# Fitting a helical minibinder to a heme NO-binding domain

A tyrosine sits on a loop of the heme NO-binding domain-containing protein from *Pseudoalteromonas xiamenensis*, offering a broad aromatic ring for a partner to lean against. This protein is our target. Near the tyrosine, its helices present a mixture of charged and hydrophobic side chains, and a 74-residue minibinder lies across both surfaces. All structures and outcomes here are computed rather than measured, so the effects on binding may be mistaken.

Target sequence: MKGVVFRALEDLVIEQHGIQTWDSILDQVNLSDRYYLGPQSYPDEELFSIVQEIGRILNVPLPDLIRGFGQYLFGYLANSHKDIVSQFDSFEALIKGIDSVIHKEVKKLYSEPNLPSISVDFSNSDSLIVVYDSPRKLCFCSEGLIYGAAAHFGVTVKIEHQQCAHHGADKCILLVRKV

Starting binder sequence: MSIEELKRFIERVEDTLIRSERALNDMGHEAYLRGDYERVEELAAIFIRVSRRGRAFLRRLYRELARMEARAAQ

Co-folded model of the target and the binder:
């Protein structure tokens, strides 16, 4: 996992709960000597341990936590890539172009060649179908990123999981509706 | 130094450390994008030193604040 994901998570925890909470989380999962840098790569197990400890402390189900992090992560990446995001004049335009954006940002998030496959299908003018296929099964993070994209454009959406890889499906299918 | 003055000082130290860590990370990101991997390693060493020392200093300040607050509650 690229350090940029850990940096974003650290920033979120510090923003909402302070530096002491982040230090306590790292200490609890035996990572107190870890200082995450965006360009560097770190074991996926470290991220999963940190996320699990956050869920335990906050008493929040992991799907909800990962979804909220995905929403924050969109803003974090968009701020560092304003020239890319500014090329899209609407939520729909960004989602249509997401394959190009994800290829750039996903390579930064993963240290391996097994990148997630993301496709978008427009079933009508009011809804989108997003297909997420990845060995990491980050469907809730993808859901969060879509919420973050909607918030960036001032659009409210509702997302339904048509299929979920966390429940044994081959891939995640998300139905996104504007409300 | 009063409790309130120490709290404000702690906030300033926290802000300075957070800003310094972000600046070093941004410099490392820029060096990575241009392929200057030696610079990435140099910035990583600086980042670790700054973060370790800054967090240790903050931990001392938090302990001092706790002592002052406990004394005021007696």
């Amino acid at each position: 996992m690229k350090g940029v994901v850990f940096r974003a998570l650290e920033d979120l925890v510090i923003e909402q709960h302070g530096i002491q909470t982040w230090d306590s989380i790292l200490d609890q999962v035996n990572l107190s000597d870890r200082y995450y840098l965006g360009p560097q790569s770190y074991p996926d197990e470290e991220l999963f341990s940190i996320v699990q400890e956050i869920g335990r402390i906050l008493n929040v189900p992991l799907p909800d936590l990962i979804r909220g992090f995905g929403q924050y992560l969109f803003g974090y990446l968009a701020n560092s890539h304003k020239d890319i995001v500014s090329q899209f004049d609407s939520f729909e335009a960004l989602i249509k172009g997401i394959d190009s954006v994800i290829h750039k940002e996903v390579k930064k998030l993963y240290s391996e060649p097994n990148l997630p496959s993301i496709s978008v299908d427009f079933s009508n003018s009011d809804s989108l179908i997003v297909v997420y296929d990845s060995p990491r099964k980050l469907c809730f993070c993808s859901e969060g990123l879509i919420y973050g994209a909607a918030a960036h454009f001032g659009v409210t959406v509702k997302i339904e999981h048509q299929q979920c890889a966390h429940h044994g499906a081959d891939k995640c299918i998300l139905l996104v509706r504007k409300v | 130094m009063s409790i309130e003055e120490l709290k404000r000082f702690i906030e300033r130290v926290e802000d300075t450390l957070i800003r310094s860590e972000r600046a070093l990370n941004d410099m490392g990101h820029e060096a990575y994008l241009r392929g200057d991997y030696e610079r990435v390693e140099e910035l990583a060493a600086i980042f670790i030193r700054v973060s370790r020392r800054g967090r240790a200093f903050l931990r001392r300040l938090y302990r001092e604040l706790a002592r002052m607050e406990a004394r005021a509650a007696q």

The binder meets the target with two helices. On helix 1, Glu14 rests against target Ile19, Arg22 forms a salt bridge with target Asp11, and Asn25 and Tyr32 reach the target loop at Gly38 and Pro39. On helix 2, Phe47, Ile48 and Ser51 gather around the target's tyrosine, Tyr35, while Arg55 and Arg59 pair with acidic target residues.

Each design applies one or two mutations to the working design, meaning the best sequence so far, and is compared with it.

## 1. Glu14Phe

Assuming the binder acquires Glu14Phe, the complex is predicted to be less stable. Glu14, on helix 1, lies against target Ile19, whereas the phenylalanine meets target Ile14 instead. Binder Arg55 also ends up near target Arg7, another positive charge. That repulsion or the lost Ile19 contact may outweigh what the ring adds. Glu14 stays.

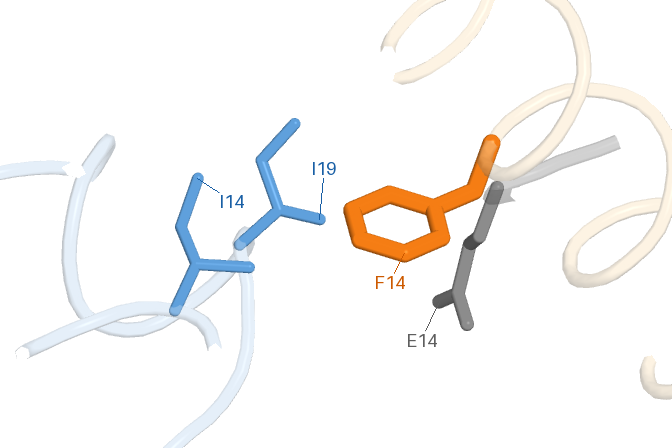
Glu14Phe beside target Ile14 and Ile19, with the old side chain in gray, the new one in orange and target residues in blue. These views use one predicted model apiece and draw its polar contacts as dashes; the discussion ignores those that don't recur across predictions.

## 2. Asn25Met and His29Gln

With Asn25Met and His29Gln, both on helix 1, predicted affinity sinks below that of the working design. Asn25 touches target Arg7 and hydrogen-bonds to the backbone of target Gly38. Methionine keeps the Arg7 contact and reaches target Leu37, but its side chain cannot donate that bond. Position 29 merely trades a faint contact with target Pro39 for faint ones with target Ser80 and His81. The lost hydrogen bond is a plausible cause, although the two effects cannot be separated. Neither mutation is kept.

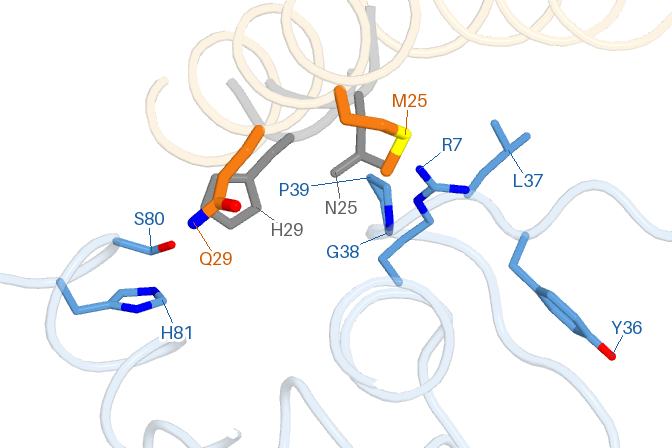
Asn25Met and His29Gln, with target residues including Arg7, Leu37, Gly38, Pro39, Ser80 and His81.

## 3. Leu33Phe

For the Leu33Phe variant, we'd expect stronger binding than for the working design. The leucine, on helix 1, makes no lasting contact with the target, but the larger phenylalanine reaches target Lys108. Lysine carries its charge at the end of a hydrocarbon chain, which can make a good surface for a ring. Binder Asn25 also gains contact with target Leu37, and binder His29 with target Gly38 and Pro39, suggesting that this whole stretch fits more closely. Leu33Phe joins the working design.

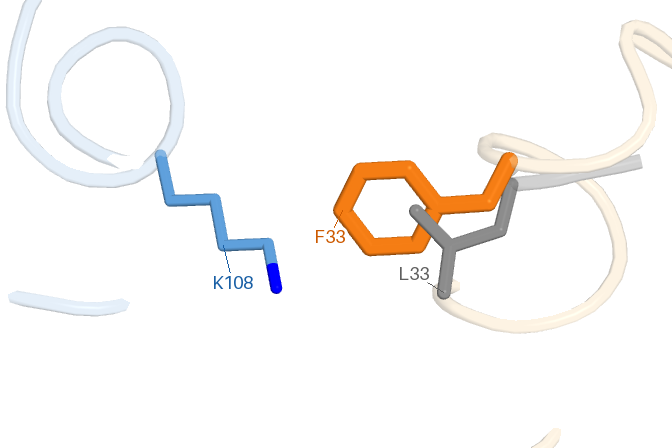
Leu33Phe beside target Lys108.

## 4. Phe47Val

Relative to the working design, Phe47Val gives a roughly equivalent binder in the prediction. Phe47, on helix 2, spans target Arg7, Tyr35, Tyr36 and Leu37, and the small valine retains only Tyr35.

Other contacts rearrange. Binder Asn25 leaves target Leu37 and Gly38 to hydrogen-bond with Tyr35, and binder His29 also loses Gly38. Meanwhile, binder Ala44 meets target Leu37 and binder Arg59 gains a salt bridge with target Asp33. These gains may offset the losses. With no clear advantage to valine, Phe47 remains.

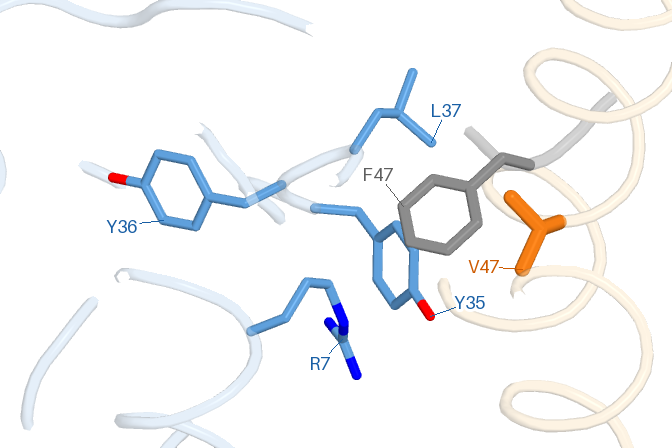
Phe47Val with target Arg7, Tyr35, Tyr36 and Leu37.

## 5. Arg52Ile

Arg52Ile is predicted to leave the binder less able to bind the target. Either side chain at this helix 2 position touches target Tyr35. With isoleucine, however, binder Ile48, one turn away, loses its own contact with that ring, while binder Ile18 gains one with target Ile14. Perhaps a short side chain that branches near the backbone fits around the tyrosine less well than a longer one. Arg52 is retained.

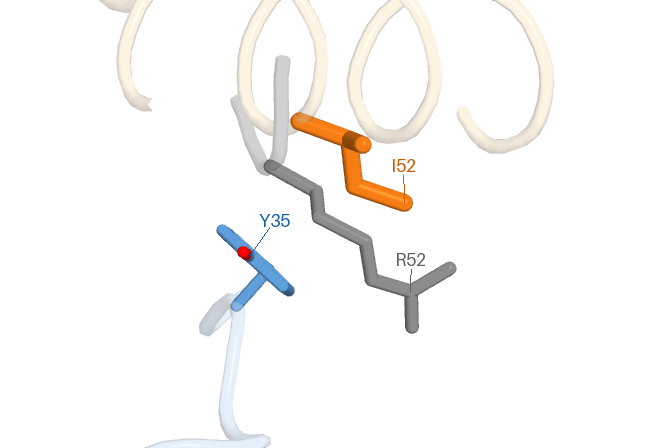
Arg52Ile beside target Tyr35.

## 6. Phe47Tyr

If the binder takes on Phe47Tyr, the modelled complex becomes less stable. Tyrosine adds only a hydroxyl group. It still lies against target Tyr35 and Leu37 and now hydrogen-bonds to target Arg7, but contact with target Tyr36 disappears, as does the salt bridge from binder Arg59 to target Asp23.

Valine also gives up Tyr36 at no clear cost, so the likelier problems are the lost salt bridge or the price of drawing a hydroxyl out of water. A new hydrogen bond need not be a net gain. The working design keeps Phe47.

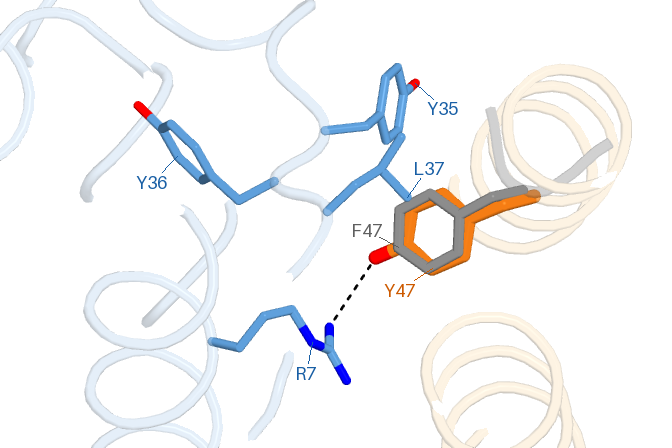
Phe47Tyr with target Arg7, Tyr35, Tyr36 and Leu37.

## 7. Ile48Gln

The Ile48Gln variant's predicted affinity rises above that of the working design. Both residues rest against target Tyr35 from helix 2, so the contacts in this comparison do not explain the gain. In general, glutamine can suit a partly exposed aromatic site, because its flexible chain offers packing surface while its amide can bond to water or protein. Ile48Gln is carried forward alongside Leu33Phe.

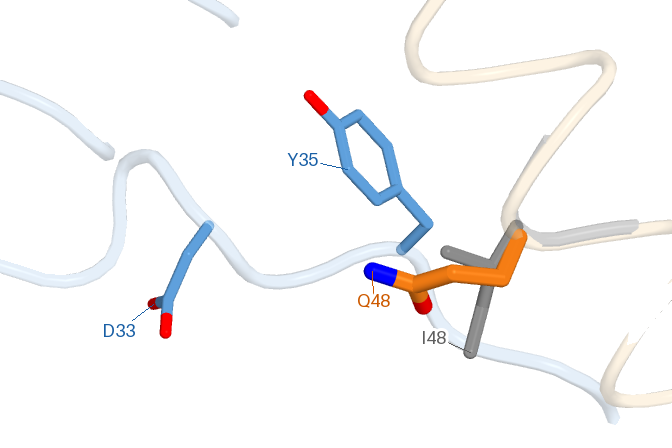
Ile48Gln near target Asp33 and Tyr35.

## 8. Ala44Leu and Leu58Tyr

For the variant with Ala44Leu and Leu58Tyr, both on helix 2, we'd expect binding to be far weaker than the working design's. Leu44 keeps alanine's contact with target Gln40 and adds target Leu37. Where Leu58 only grazes target Ile19, Tyr58 lies against it and against target Asp23, hydrogen-bonding to the latter. Binder Tyr62 gains a hydrogen bond to target Gln20, while binder Arg55 loses contact with Ile19.

These changes are mostly gains and do not account for so large a drop. The bulkier side chains may crowd the interface, but neither can be blamed individually. Both are discarded.

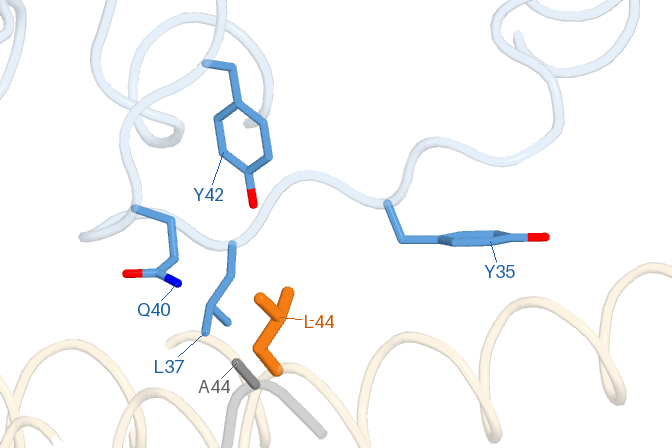
Ala44Leu with target Tyr35, Leu37, Gln40 and Tyr42.

## 9. Arg55Met and Tyr62Trp

Compared with the working design, Arg55Met and Tyr62Trp together are predicted to make a better binder of the target. Both sit on helix 2. Arg55 touches target Ile19 and forms salt bridges with target Glu10 and Asp23. Methionine gives up those bridges and nestles against target Ile19, Asp23 and Tyr35. Tyr62 meets only target Gln20, whereas the broader tryptophan also covers Ile19 and Asp23.

Elsewhere, binder Ile18 reaches target Ile14, and binder Arg59 hydrogen-bonds to the backbone of target Ser32. Close packing may be worth more here than salt bridges that compete with water. The credit belongs to the pair, and both enter the working design.

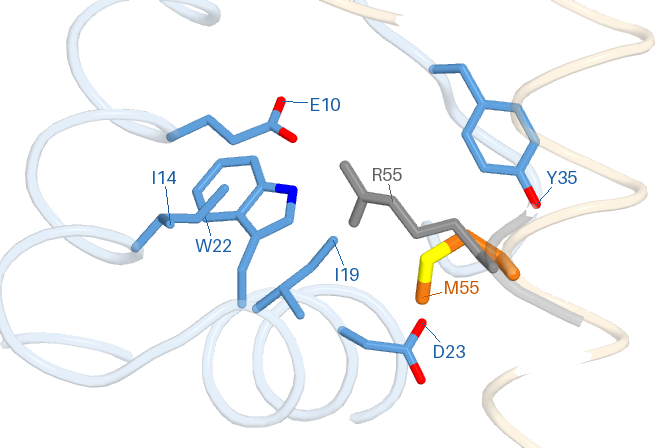
Arg55Met among target Glu10, Ile14, Ile19, Trp22, Asp23 and Tyr35.

## 10. His29Arg

His29Arg is expected to leave the binder about as able to bind as before. His29, on helix 1, sits against target Gly38 and Pro39, while arginine only brushes target Pro39 and Ser80. Since loosening this contact costs so little, it probably contributes only modestly. His29 stays.

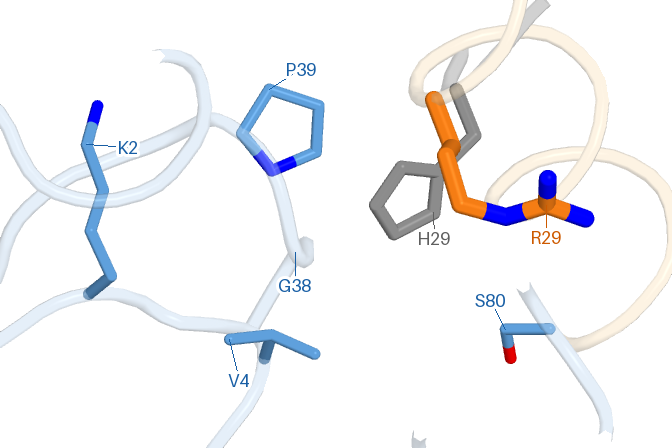
His29Arg with target Lys2, Val4, Gly38, Pro39 and Ser80.

## 11. Arg22Asn and His29Ala

Assuming the binder acquires Arg22Asn and His29Ala on helix 1, the complex is predicted to be about as stable as before. Position 22 exchanges its salt bridge with target Asp11 for a hydrogen bond to target Arg7, and binder Asn25 also bonds to Arg7. Alanine loses histidine's contact with target Gly38 and scarcely reaches Pro39. The new hydrogen bonds may compensate, or the lost contacts may matter little. Neither mutation is adopted.

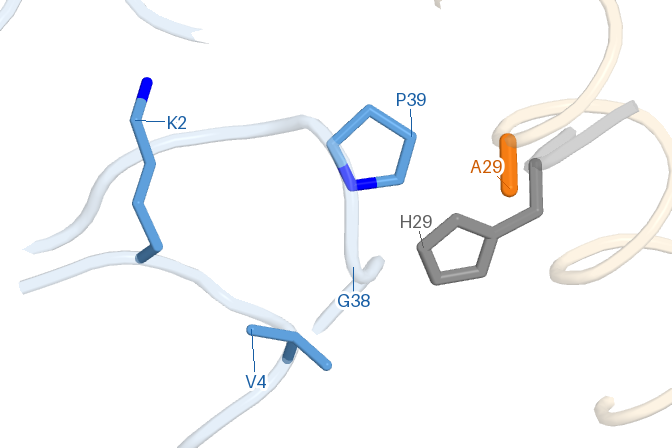
His29Ala with target Lys2, Val4, Gly38 and Pro39.

## 12. Arg52Tyr

The Arg52Tyr variant's computed affinity stays roughly level with the working design's. Tyrosine, like arginine, lies against target Tyr35, although binder Gln48 loses a hydrogen bond to the Tyr35 backbone that it makes in the current working design. Taken with Arg52Ile, this suggests that reach or shape matters more than charge at position 52: arginine and tyrosine both extend a flat group well away from the helix. Arg52 remains.

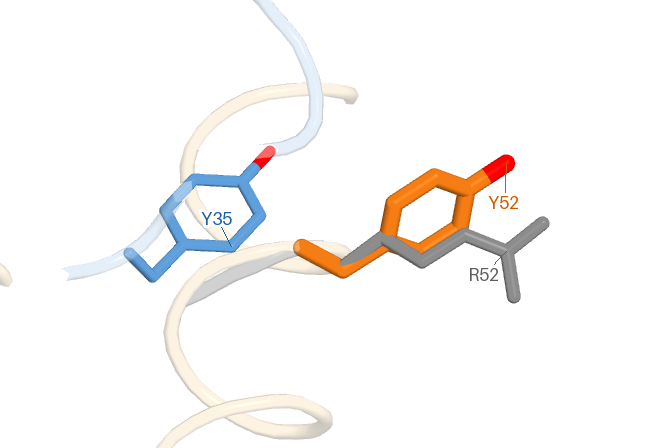
Arg52Tyr beside target Tyr35.

## 13. Trp62Arg

With Trp62Arg, we'd expect weaker binding than with the working design. Tryptophan covers target Ile19, Gln20 and Asp23. Arginine touches and hydrogen-bonds to Gln20 and forms a salt bridge with Asp23, but no longer meets Ile19. Binder Gln48 also loses its bond to the target Tyr35 backbone, though the same loss is tolerated with Arg52Tyr. The likely lesson is that polar links do not replace the broad ring's packing. Trp62 is kept.

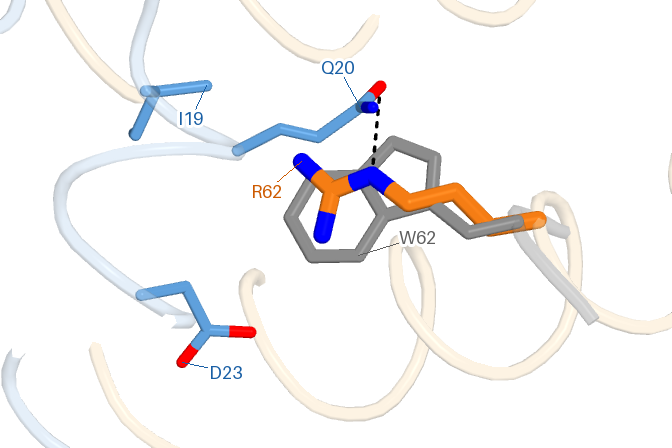
Trp62Arg with target Ile19, Gln20 and Asp23.

## 14. Ile18Leu

Relative to the working design, Ile18Leu yields a binder predicted to be about equivalent. Both isomers reach from helix 1 to target Ile14 and Ile19. This hydrophobic patch seems to accept either branching pattern when size and chemistry are preserved. Ile18 stays.

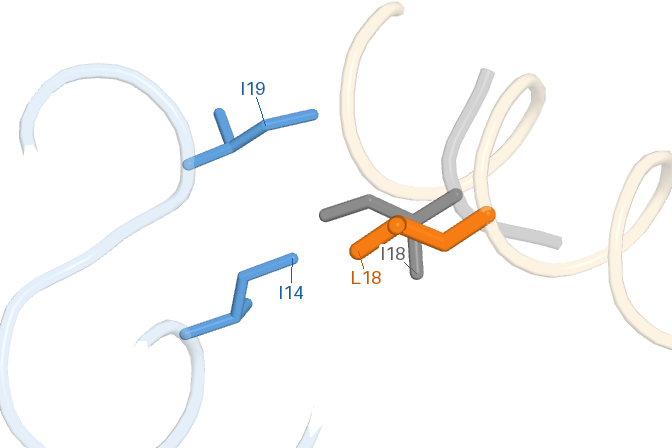
Ile18Leu beside target Ile14 and Ile19.

## 15. Glu38Lys

Glu38Lys is predicted to leave the binder's hold on the target essentially unchanged. Neither residue at this helix 2 position makes a persistent contact with the target, which is probably why even a charge reversal has little effect. The mutation is not carried forward.

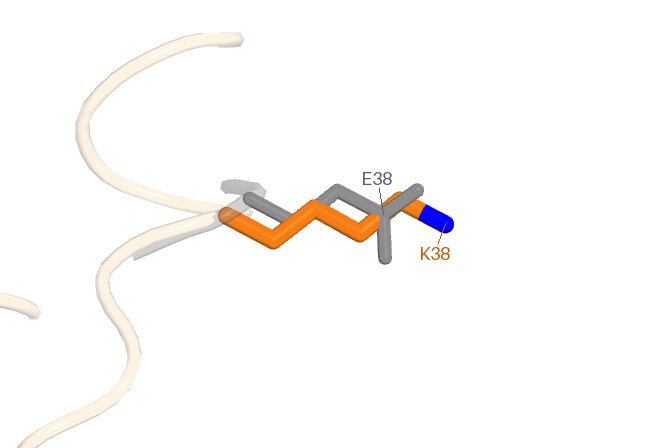
Glu38Lys, with no target residue close enough to be drawn.

## What this target wants from a binder

The best design overall is design 9, which carries Leu33Phe, Ile48Gln, Arg55Met and Tyr62Trp. It is predicted to bind far better than the starting binder, and its interface is modelled with confidence.

Final binder sequence: MSIEELKRFIERVEDTLIRSERALNDMGHEAYFRGDYERVEELAAIFQRVSRRGMAFLRRLWRELARMEARAAQ

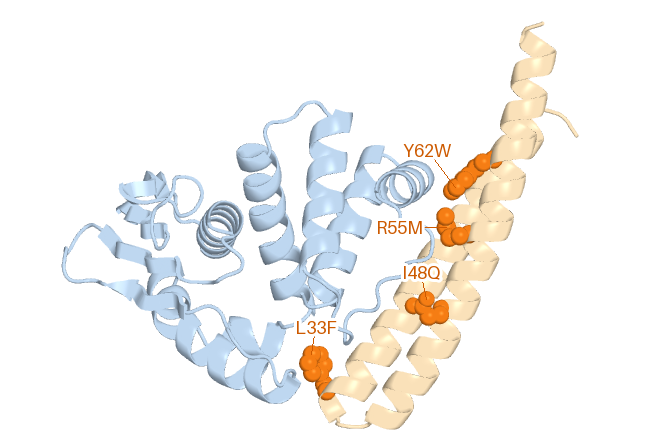
The whole final complex, with the target in pale blue, the binder in pale orange and side chains that differ from the start as orange spheres.

The predictions favor a binder that surrounds target Tyr35, here with Phe47, Gln48, Ser51, Arg52 and Met55. Position 47 does better with nonpolar phenylalanine or valine than with tyrosine. Position 48 favors glutamine over isoleucine, and in the final model it both touches Tyr35 and bonds to its backbone. Position 52 accepts a long or aromatic side chain but fares worse with isoleucine.

Over target Ile19, Gln20 and Asp23, the predictions favor broad packing from binder Met55 and Trp62 together, with Arg59 keeping a salt bridge to Asp23. Nearby, either isoleucine or leucine at binder position 18 covers target Ile14 and Ile19.

Further along helix 1, they favor phenylalanine at position 33, which meets target Lys108 when introduced and target Leu109 in the final model. Binder Asn25 is probably worth keeping for its hydrogen bonding, while positions 29 and 38, and perhaps 22, are more forgiving.

The predictions argue against phenylalanine at binder position 14, arginine at 62, and the combination of leucine at 44 with tyrosine at 58. Across this site, they tend to favor side chains that fit the surface over those that simply add a hydrogen bond or salt bridge.